# A helical minibinder against a Mut7-C RNase domain protein

The target was a Mut7-C RNase domain-containing protein from Thermodesulfobacteriota, possibly a single domain of it. Its binding site combined helices rich in arginine and histidine with a short stretch of strand and several loops bearing hydrophobic side chains.

Target sequence: MKGKRLAGDRTVGRLVKWLRMLGIPCALLAVKTPGDVPEDLLLLTRATSLAGPRTLLIPYEKPADQLRFVFKELPYLWEEIRPFTLCLLCNERLLEIAKEEVFGLVPEHVFRTQDKFRRCPRCGRIYWPGSHHKLMRKRLEQVLGCSLTAGQGGSAKRS

The starting binder was an acidic, 63-residue design with two helices: QDEDFEEDFEEFEEFLEELIKEYREKFRKAKNKKEWDEFLIEFVEDVYDMFRQFIELLQIDNR

Folding the sequences together gives this model.
Amino acid sequence: MKGKRLAGDRTVGRLVKWLRMLGIPCALLAVKTPGDVPEDLLLLTRATSLAGPRTLLIPYEKPADQLRFVFKELPYLWEEIRPFTLCLLCNERLLEIAKEEVFGLVPEHVFRTQDKFRRCPRCGRIYWPGSHHKLMRKRLEQVLGCSLTAGQGGSAKRS
Amino acid sequence: QDEDFEEDFEEFEEFLEELIKEYREKFRKAKNKKEWDEFLIEFVEDVYDMFRQFIELLQIDNR
Repeated sequence: MKGKRLAGDRTVGRLVKWLRMLGIPCALLAVKTPGDVPEDLLLLTRATSLAGPRTLLIPYEKPADQLRFVFKELPYLWEEIRPFTLCLLCNERLLEIAKEEVFGLVPEHVFRTQDKFRRCPRCGRIYWPGSHHKLMRKRLEQVLGCSLTAGQGGSAKRS
Repeated sequence: QDEDFEEDFEEFEEFLEELIKEYREKFRKAKNKKEWDEFLIEFVEDVYDMFRQFIELLQIDNR
């Protein structure tokens, strides 16, 4: 499964969100039959009718259990974690931008207190590690039992 | 579906409650009106960002 792009359907919507926050690209895909899954994709789904060679069936309802299951079944993803490096809307890698480029485009206290800014090359949205990122990082660390504050990204460190 | 919204909203509520607790502590420790006013502006801006992130999460589901 390494080398395939990940996708999820509506049965795992929150899982897709969490994977994107972990910096793992995951598309949204709606298909009616297993044969409709593109050859270069692995579909994450709870729908048993979509079982097939291009599908990973997720046997859990709760997103935390779904995420743990995905990392158990696809352990190479541990090395793919790059937290908060994707645009959550566009599923695109964010570009680091100079702090001077965001002057006047973000709240004043954010500009005074934040050093790292990123921008989506597709939609132009500016991201910074604010309160939501801090809280969500803590939540994901608790779910996965790891630290997500590694300096360079790329892989998570387990304790 | 509506269950995904409820779970997203519950997560938002948890995060908002934690943000409120953090700023309540800042307000309590403010030394003067100037510092209090600065914390209030920061709080409003952080709340706005929390709502912005929540709206983005709803757009991912394409409901």

Structures and outcomes alike were computed rather than measured, with every effect on binding judged from a prediction model's assessment of the interface. Each variant was compared with the working design, the best one up to that point.

## The acidic face of helix 1

Glu14Asn, in the binder's first helix, was expected to reduce affinity. Glu14 had formed a salt bridge with target Arg139, which a shorter, neutral amide cannot reproduce. That loss was a plausible cause, although the variant could not be placed reliably on the target.

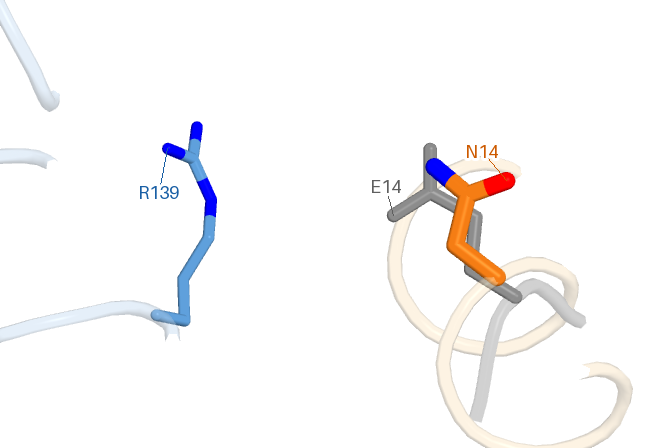
Glu14Asn beside target Arg139, with the old side chain in gray, the new one in orange and the target in blue. In every panel, a dashed line is a polar contact in that particular model; a bond that most other predictions lack is treated as absent in the text.

Glu11Asp and Phe15Trp, made together on the same helix, were inferior by the score. Glu11 had paired with target Arg14, while Phe15 lay against target His132, Leu135 and Met136. No dependable pose emerged, so either the acid's shorter reach or the ring's extra bulk could have been responsible.

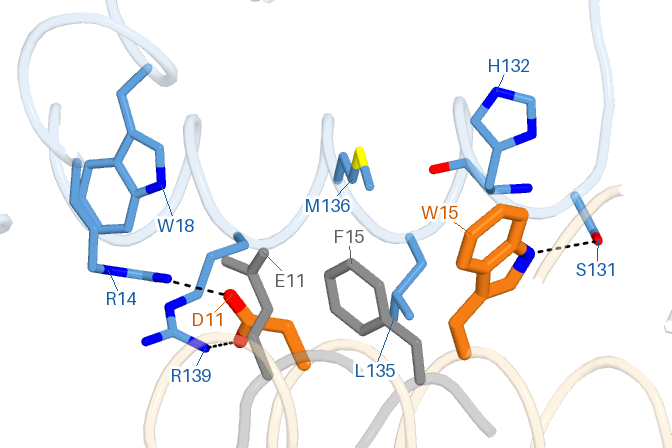
Glu11Asp and Phe15Trp with target Arg14, His132, Leu135, Met136 and their neighbours.

## Helix 2 and the edges of the site

Glu45Asn, in helix 2, was expected to enhance affinity and entered the working design. Glu45 had touched target Pro107 and His109, hydrogen bonding to the latter; Asn45 simply rested against His109. Binder Ile41 also reached His109, and binder Asp46 traded its side-chain hydrogen bonds for packing and a backbone hydrogen bond at target Ser131. A smaller, uncharged residue may have let the helix settle differently.

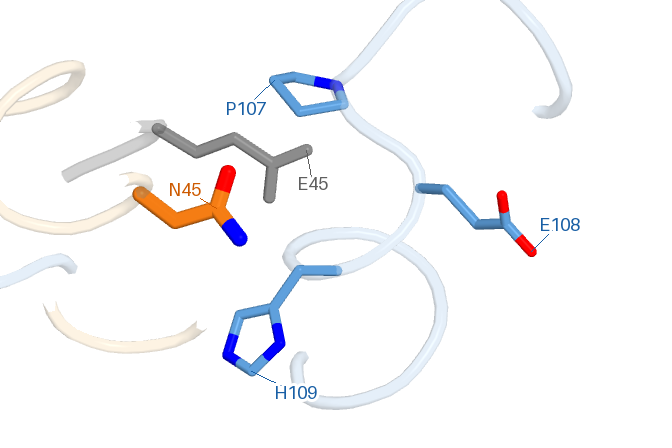
Glu45Asn beside target Pro107, Glu108 and His109.

Gln59Glu, near the end of helix 2, left predicted affinity essentially unchanged and was not kept. The glutamine had only grazed target Leu89 and Arg125, and the glutamate grazed Leu89 alone, its new charge finding no partner.

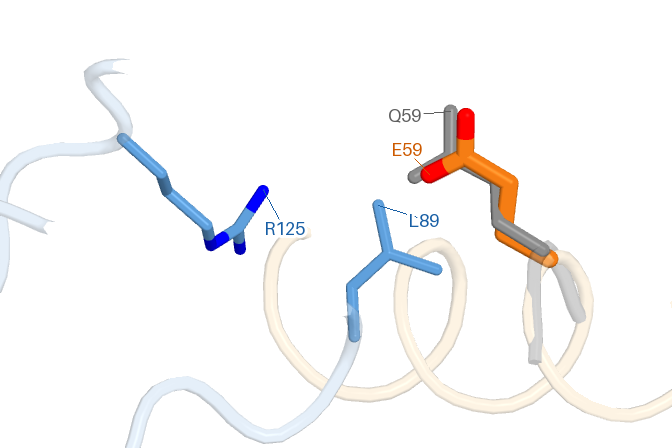
Gln59Glu near target Leu89 and Arg125.

Back on helix 1, Asp8Glu was inferior by the score. The longer acid kept the salt bridge to target Lys17 and added packing against it. Across the interface, however, binder Tyr48 lost contact with target Pro107 and Trp128, which may have outweighed the local gain.

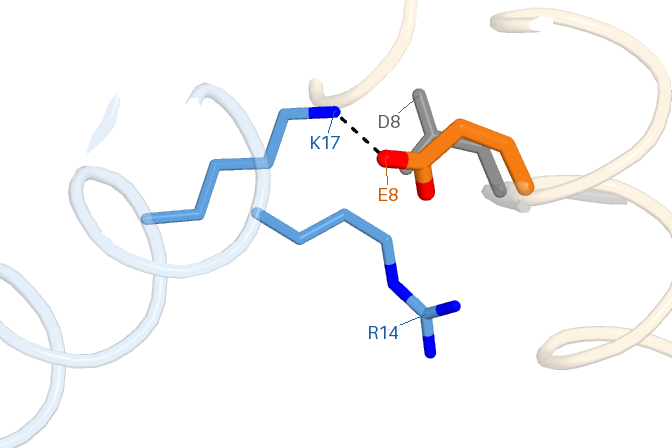
Asp8Glu with target Arg14 and Lys17.

The helix 2 replacement Glu42Asp was expected to reduce affinity. Asp42 stayed against target His109 and gained a hydrogen bond to it, but binder Tyr48 and Asp49 lost their packing against target Trp128 and Gly130, respectively. Binder Asp46 also lost its backbone bond to target Ser131. Engaging the histidine with a shorter acid may have disturbed the fit further along.

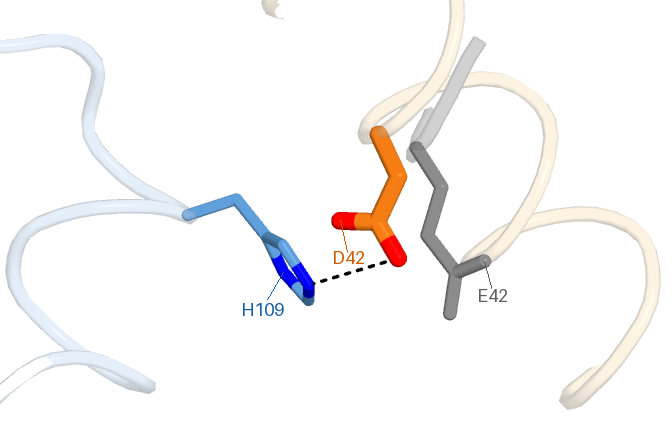
Glu42Asp beside target His109.

## The binder's ends and the middle of helix 2

Arg63Gln, at the binder's C-terminus, was superior by the score and was carried forward. Like the arginine, Gln63 lay against target Leu89 and hydrogen bonded to its backbone. It added contact with target Leu28 and a backbone hydrogen bond to target Arg10, while the backbone of binder Leu57 bonded to target Lys17. A neutral amide probably suited these basic surroundings better than another positive charge.

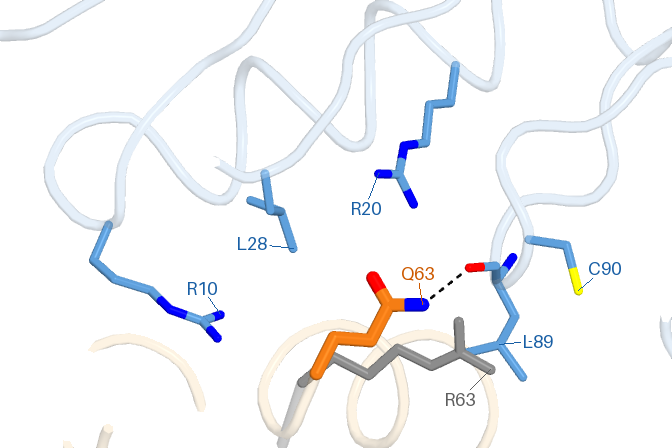
Arg63Gln among target Arg10, Arg20, Leu28, Leu89 and Cys90.

Asp8Glu returned alongside Gln53Asn, in helix 2, and the pair was expected to enhance affinity; both joined the working design. Glu8 retained the salt bridges that Asp8 by then made with target Arg14 and Lys17, and added packing against Lys17. Asn53 touched target His132, as Gln53 had. Asp8Glu alone had been unfavourable in an earlier background and Gln53Asn was never tried alone, so neither could take the credit.

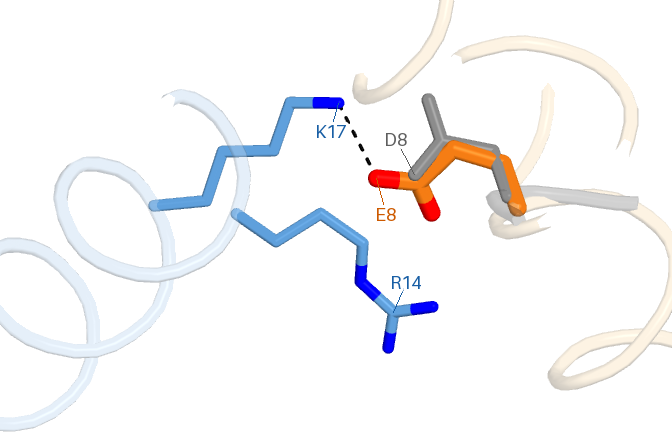
Asp8Glu shown against target Arg14 and Lys17.

Gln59Glu, tried in this new background, again scored about level and was set aside. Glu59 made fuller contact with target Leu89 than the glutamine had, but still formed no salt bridge, suggesting that this peripheral position contributed little.

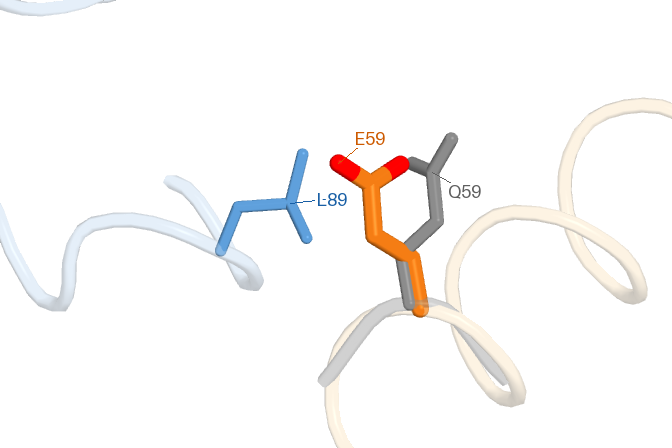
Gln59Glu beside target Leu89.

## The target's strand and adjoining loops

Arg52Lys with Glu56Asn, a turn apart on helix 2, was expected to reduce affinity. Lys52 kept the arginine's contact with target Trp128 and its hydrogen bond to the backbone of target Ile126, but lost the packing and backbone bond at target Arg125. Glu56 had formed a salt bridge with Arg125, hydrogen bonded to target Tyr127 and touched target Leu88; Asn56 reached only Leu89. A looser hold on the strand was the likely cost, though the two effects could not be separated.

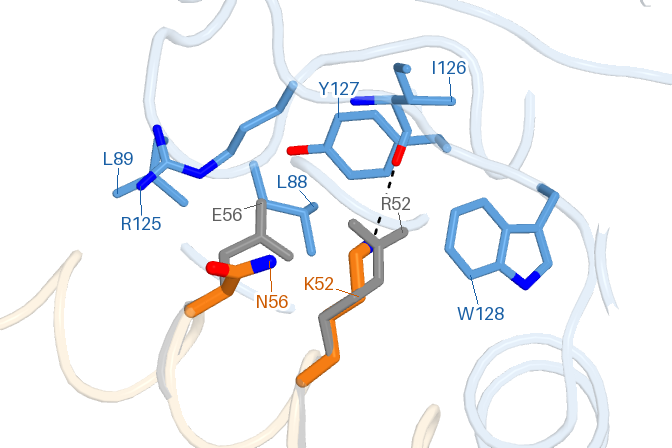
Arg52Lys and Glu56Asn with target Leu88, Leu89 and Arg125 through Trp128.

Ile41Gln and Asp49Ile, also on helix 2, were together far inferior by the score. Ile41 had leaned on target His109. Asp49 had sat against target Gly130, hydrogen bonding to the Ser131 side chain and the backbones of Ser131 and His132. A carboxylate suits the exposed backbone amides at the start of a helix, whereas isoleucine's side chain cannot bond to them. That explanation remained tentative, since two residues changed and the variant's placement was uncertain.

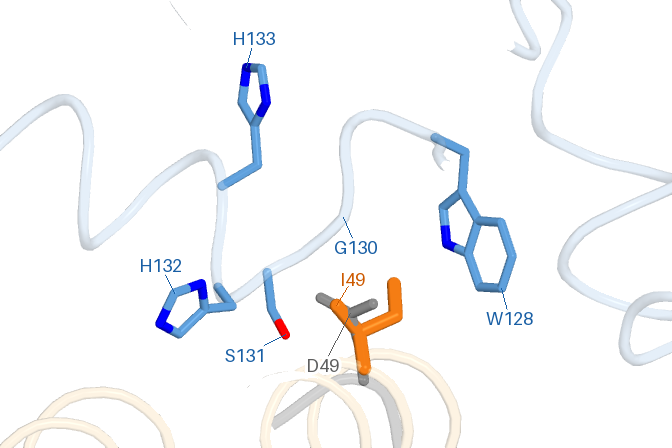
Asp49Ile, laid onto the earlier design's pose, with target Trp128 and Gly130 through His133.

Ile60Leu, late in helix 2, lowered the expected affinity. Isoleucine had nestled among target Lys17, Leu88 and Leu89, whereas leucine touched only Lys17, and binder Leu57 lost its contact with target Met21. Because the two side chains are isomers, the position of the branch apparently mattered.

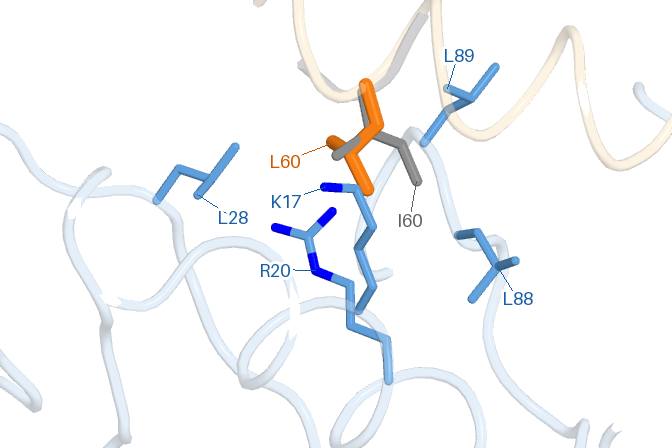
Ile60Leu among target Lys17, Arg20, Leu28, Leu88 and Leu89.

Glu56Ile made no appreciable difference to the score and was not adopted. Ile56 still lay against target Arg125 but gave up the salt bridge and the contacts with target Leu88 and Tyr127. Binder Gln59 gained a hydrogen bond to Arg125, perhaps compensating. Losing the salt bridge was therefore unlikely to explain the Arg52Lys and Glu56Asn result by itself.

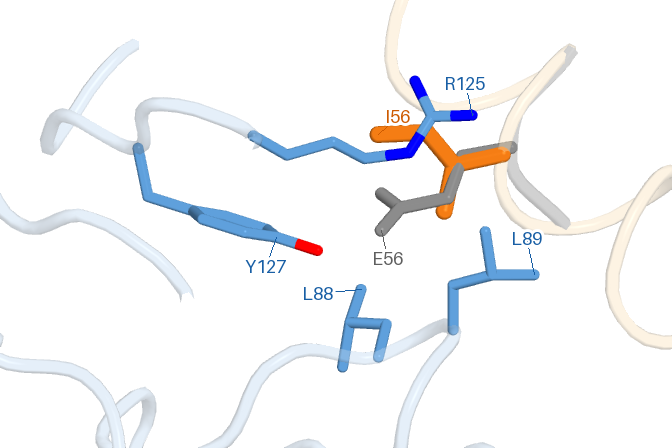
Glu56Ile with target Leu88, Leu89, Arg125 and Tyr127.

## The target helices bearing Arg139 and His109

On binder helix 1, Glu14Trp was expected to reduce affinity sharply. The indole lay against target Arg139 in place of the salt bridge, and binder Glu11 lost its pairing with target Arg14. New contacts, including a salt bridge from binder Glu18 to target Lys138, did not make up the difference, suggesting that Arg139 was better served by charge than by bulk.

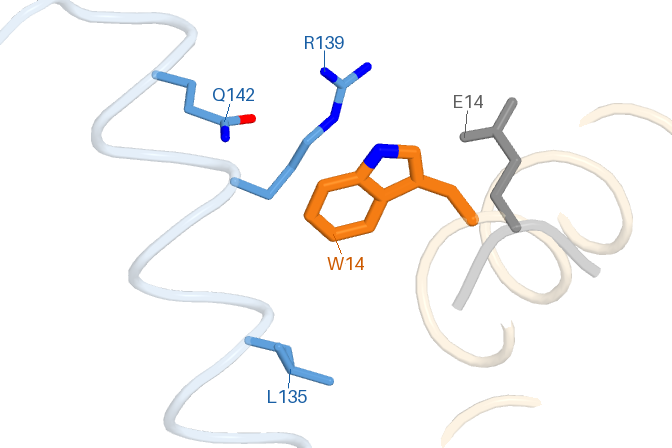
Glu14Trp near target Leu135, Arg139 and Gln142.

The adjacent replacements Glu14Lys and Phe15Tyr were far inferior by the score. With no trustworthy pose, the reasons could only be inferred: lysine would put a positive charge where glutamate had paired with target Arg139, and tyrosine would add a hydroxyl where phenylalanine had met target Leu135 and Met136.

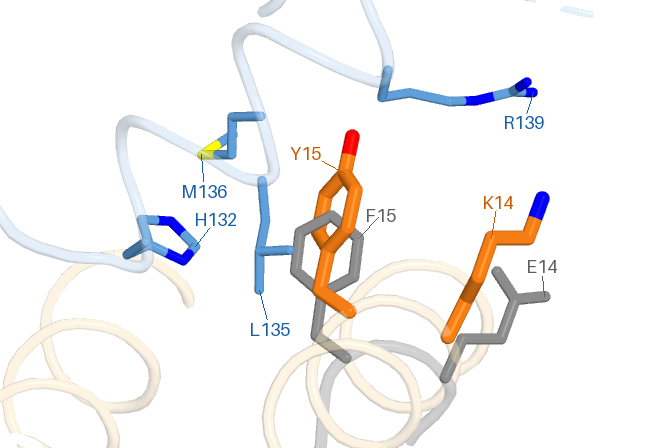
Glu14Lys and Phe15Tyr with target His132, Leu135, Met136 and Arg139.

Glu14Gly with Asn53Thr, one on each helix, was expected to reduce affinity. Gly14 lost the salt bridge and made no consistent target contact, while Thr53 preserved the contact with target His132. The missing acid fitted the other results at position 14, and glycine also tends to destabilise helices, but a contribution from threonine could not be excluded.

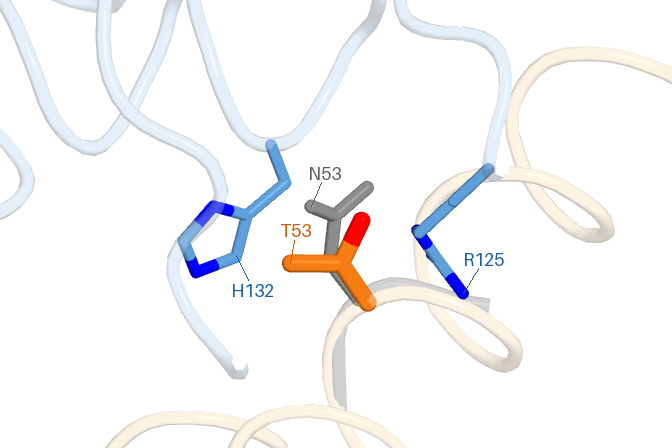
Asn53Thr with target Arg125 and His132.

Asn45Ala, on helix 2, left predicted affinity about where it was, and Asn45 stayed. Both side chains rested against target His109. The amide thus seemed dispensable, and the earlier gain here probably came from removing glutamate's charge or length.

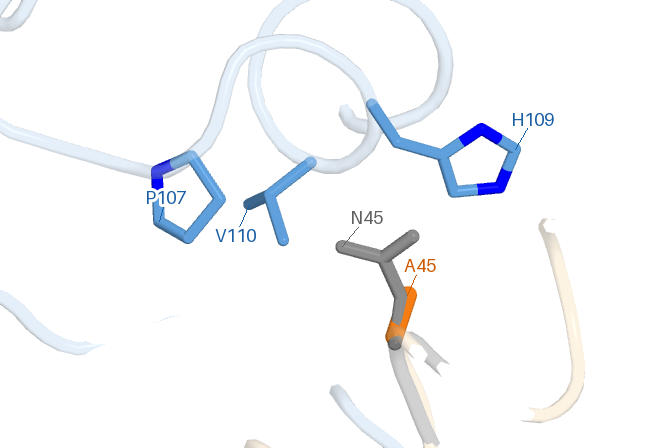
Asn45Ala beside target Pro107, His109 and Val110.

## The whole interface

The best design carried Asp8Glu, Glu45Asn, Gln53Asn and Arg63Gln. It was far superior to the start by the score, and its interface was predicted with confidence.

Final sequence: QDEDFEEEFEEFEEFLEELIKEYREKFRKAKNKKEWDEFLIEFVNDVYDMFRNFIELLQIDNQ

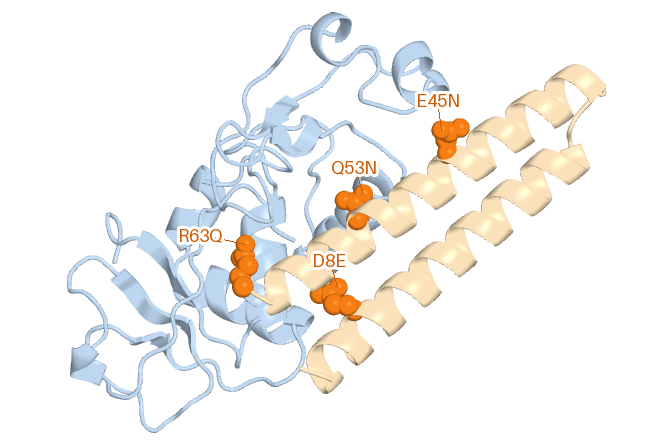
The final complex, with the target in pale blue, the binder in pale orange and side chains that differ from the start as orange spheres.

On helix 1, the predictions favoured acids at binder positions 8, 11 and 14, facing target Arg14, Lys17 and Arg139, with Phe15 against target Leu135 and Met136. The evidence was strongest for Glu14, since every variant that removed it was inferior. Larger rings at position 15 were also disfavoured, though tested only in pairs.

On helix 2, they favoured a small, neutral residue at position 45 beside target His109, glutamate over aspartate at 42, and isoleucine over leucine at 60, followed by glutamine over arginine at the terminus. Binder Asp49, Arg52 and Asn53 held the target segment from Arg125 to His132 and appeared worth keeping, although that evidence came from paired replacements. Positions 56 and 59 tolerated the single replacements tried. The changes to avoid, by these predictions, were those that removed the acid at position 14, stripped hydrogen bonds from the start of the target's Ser131 helix, or gained one local contact at the expense of packing along helix 2.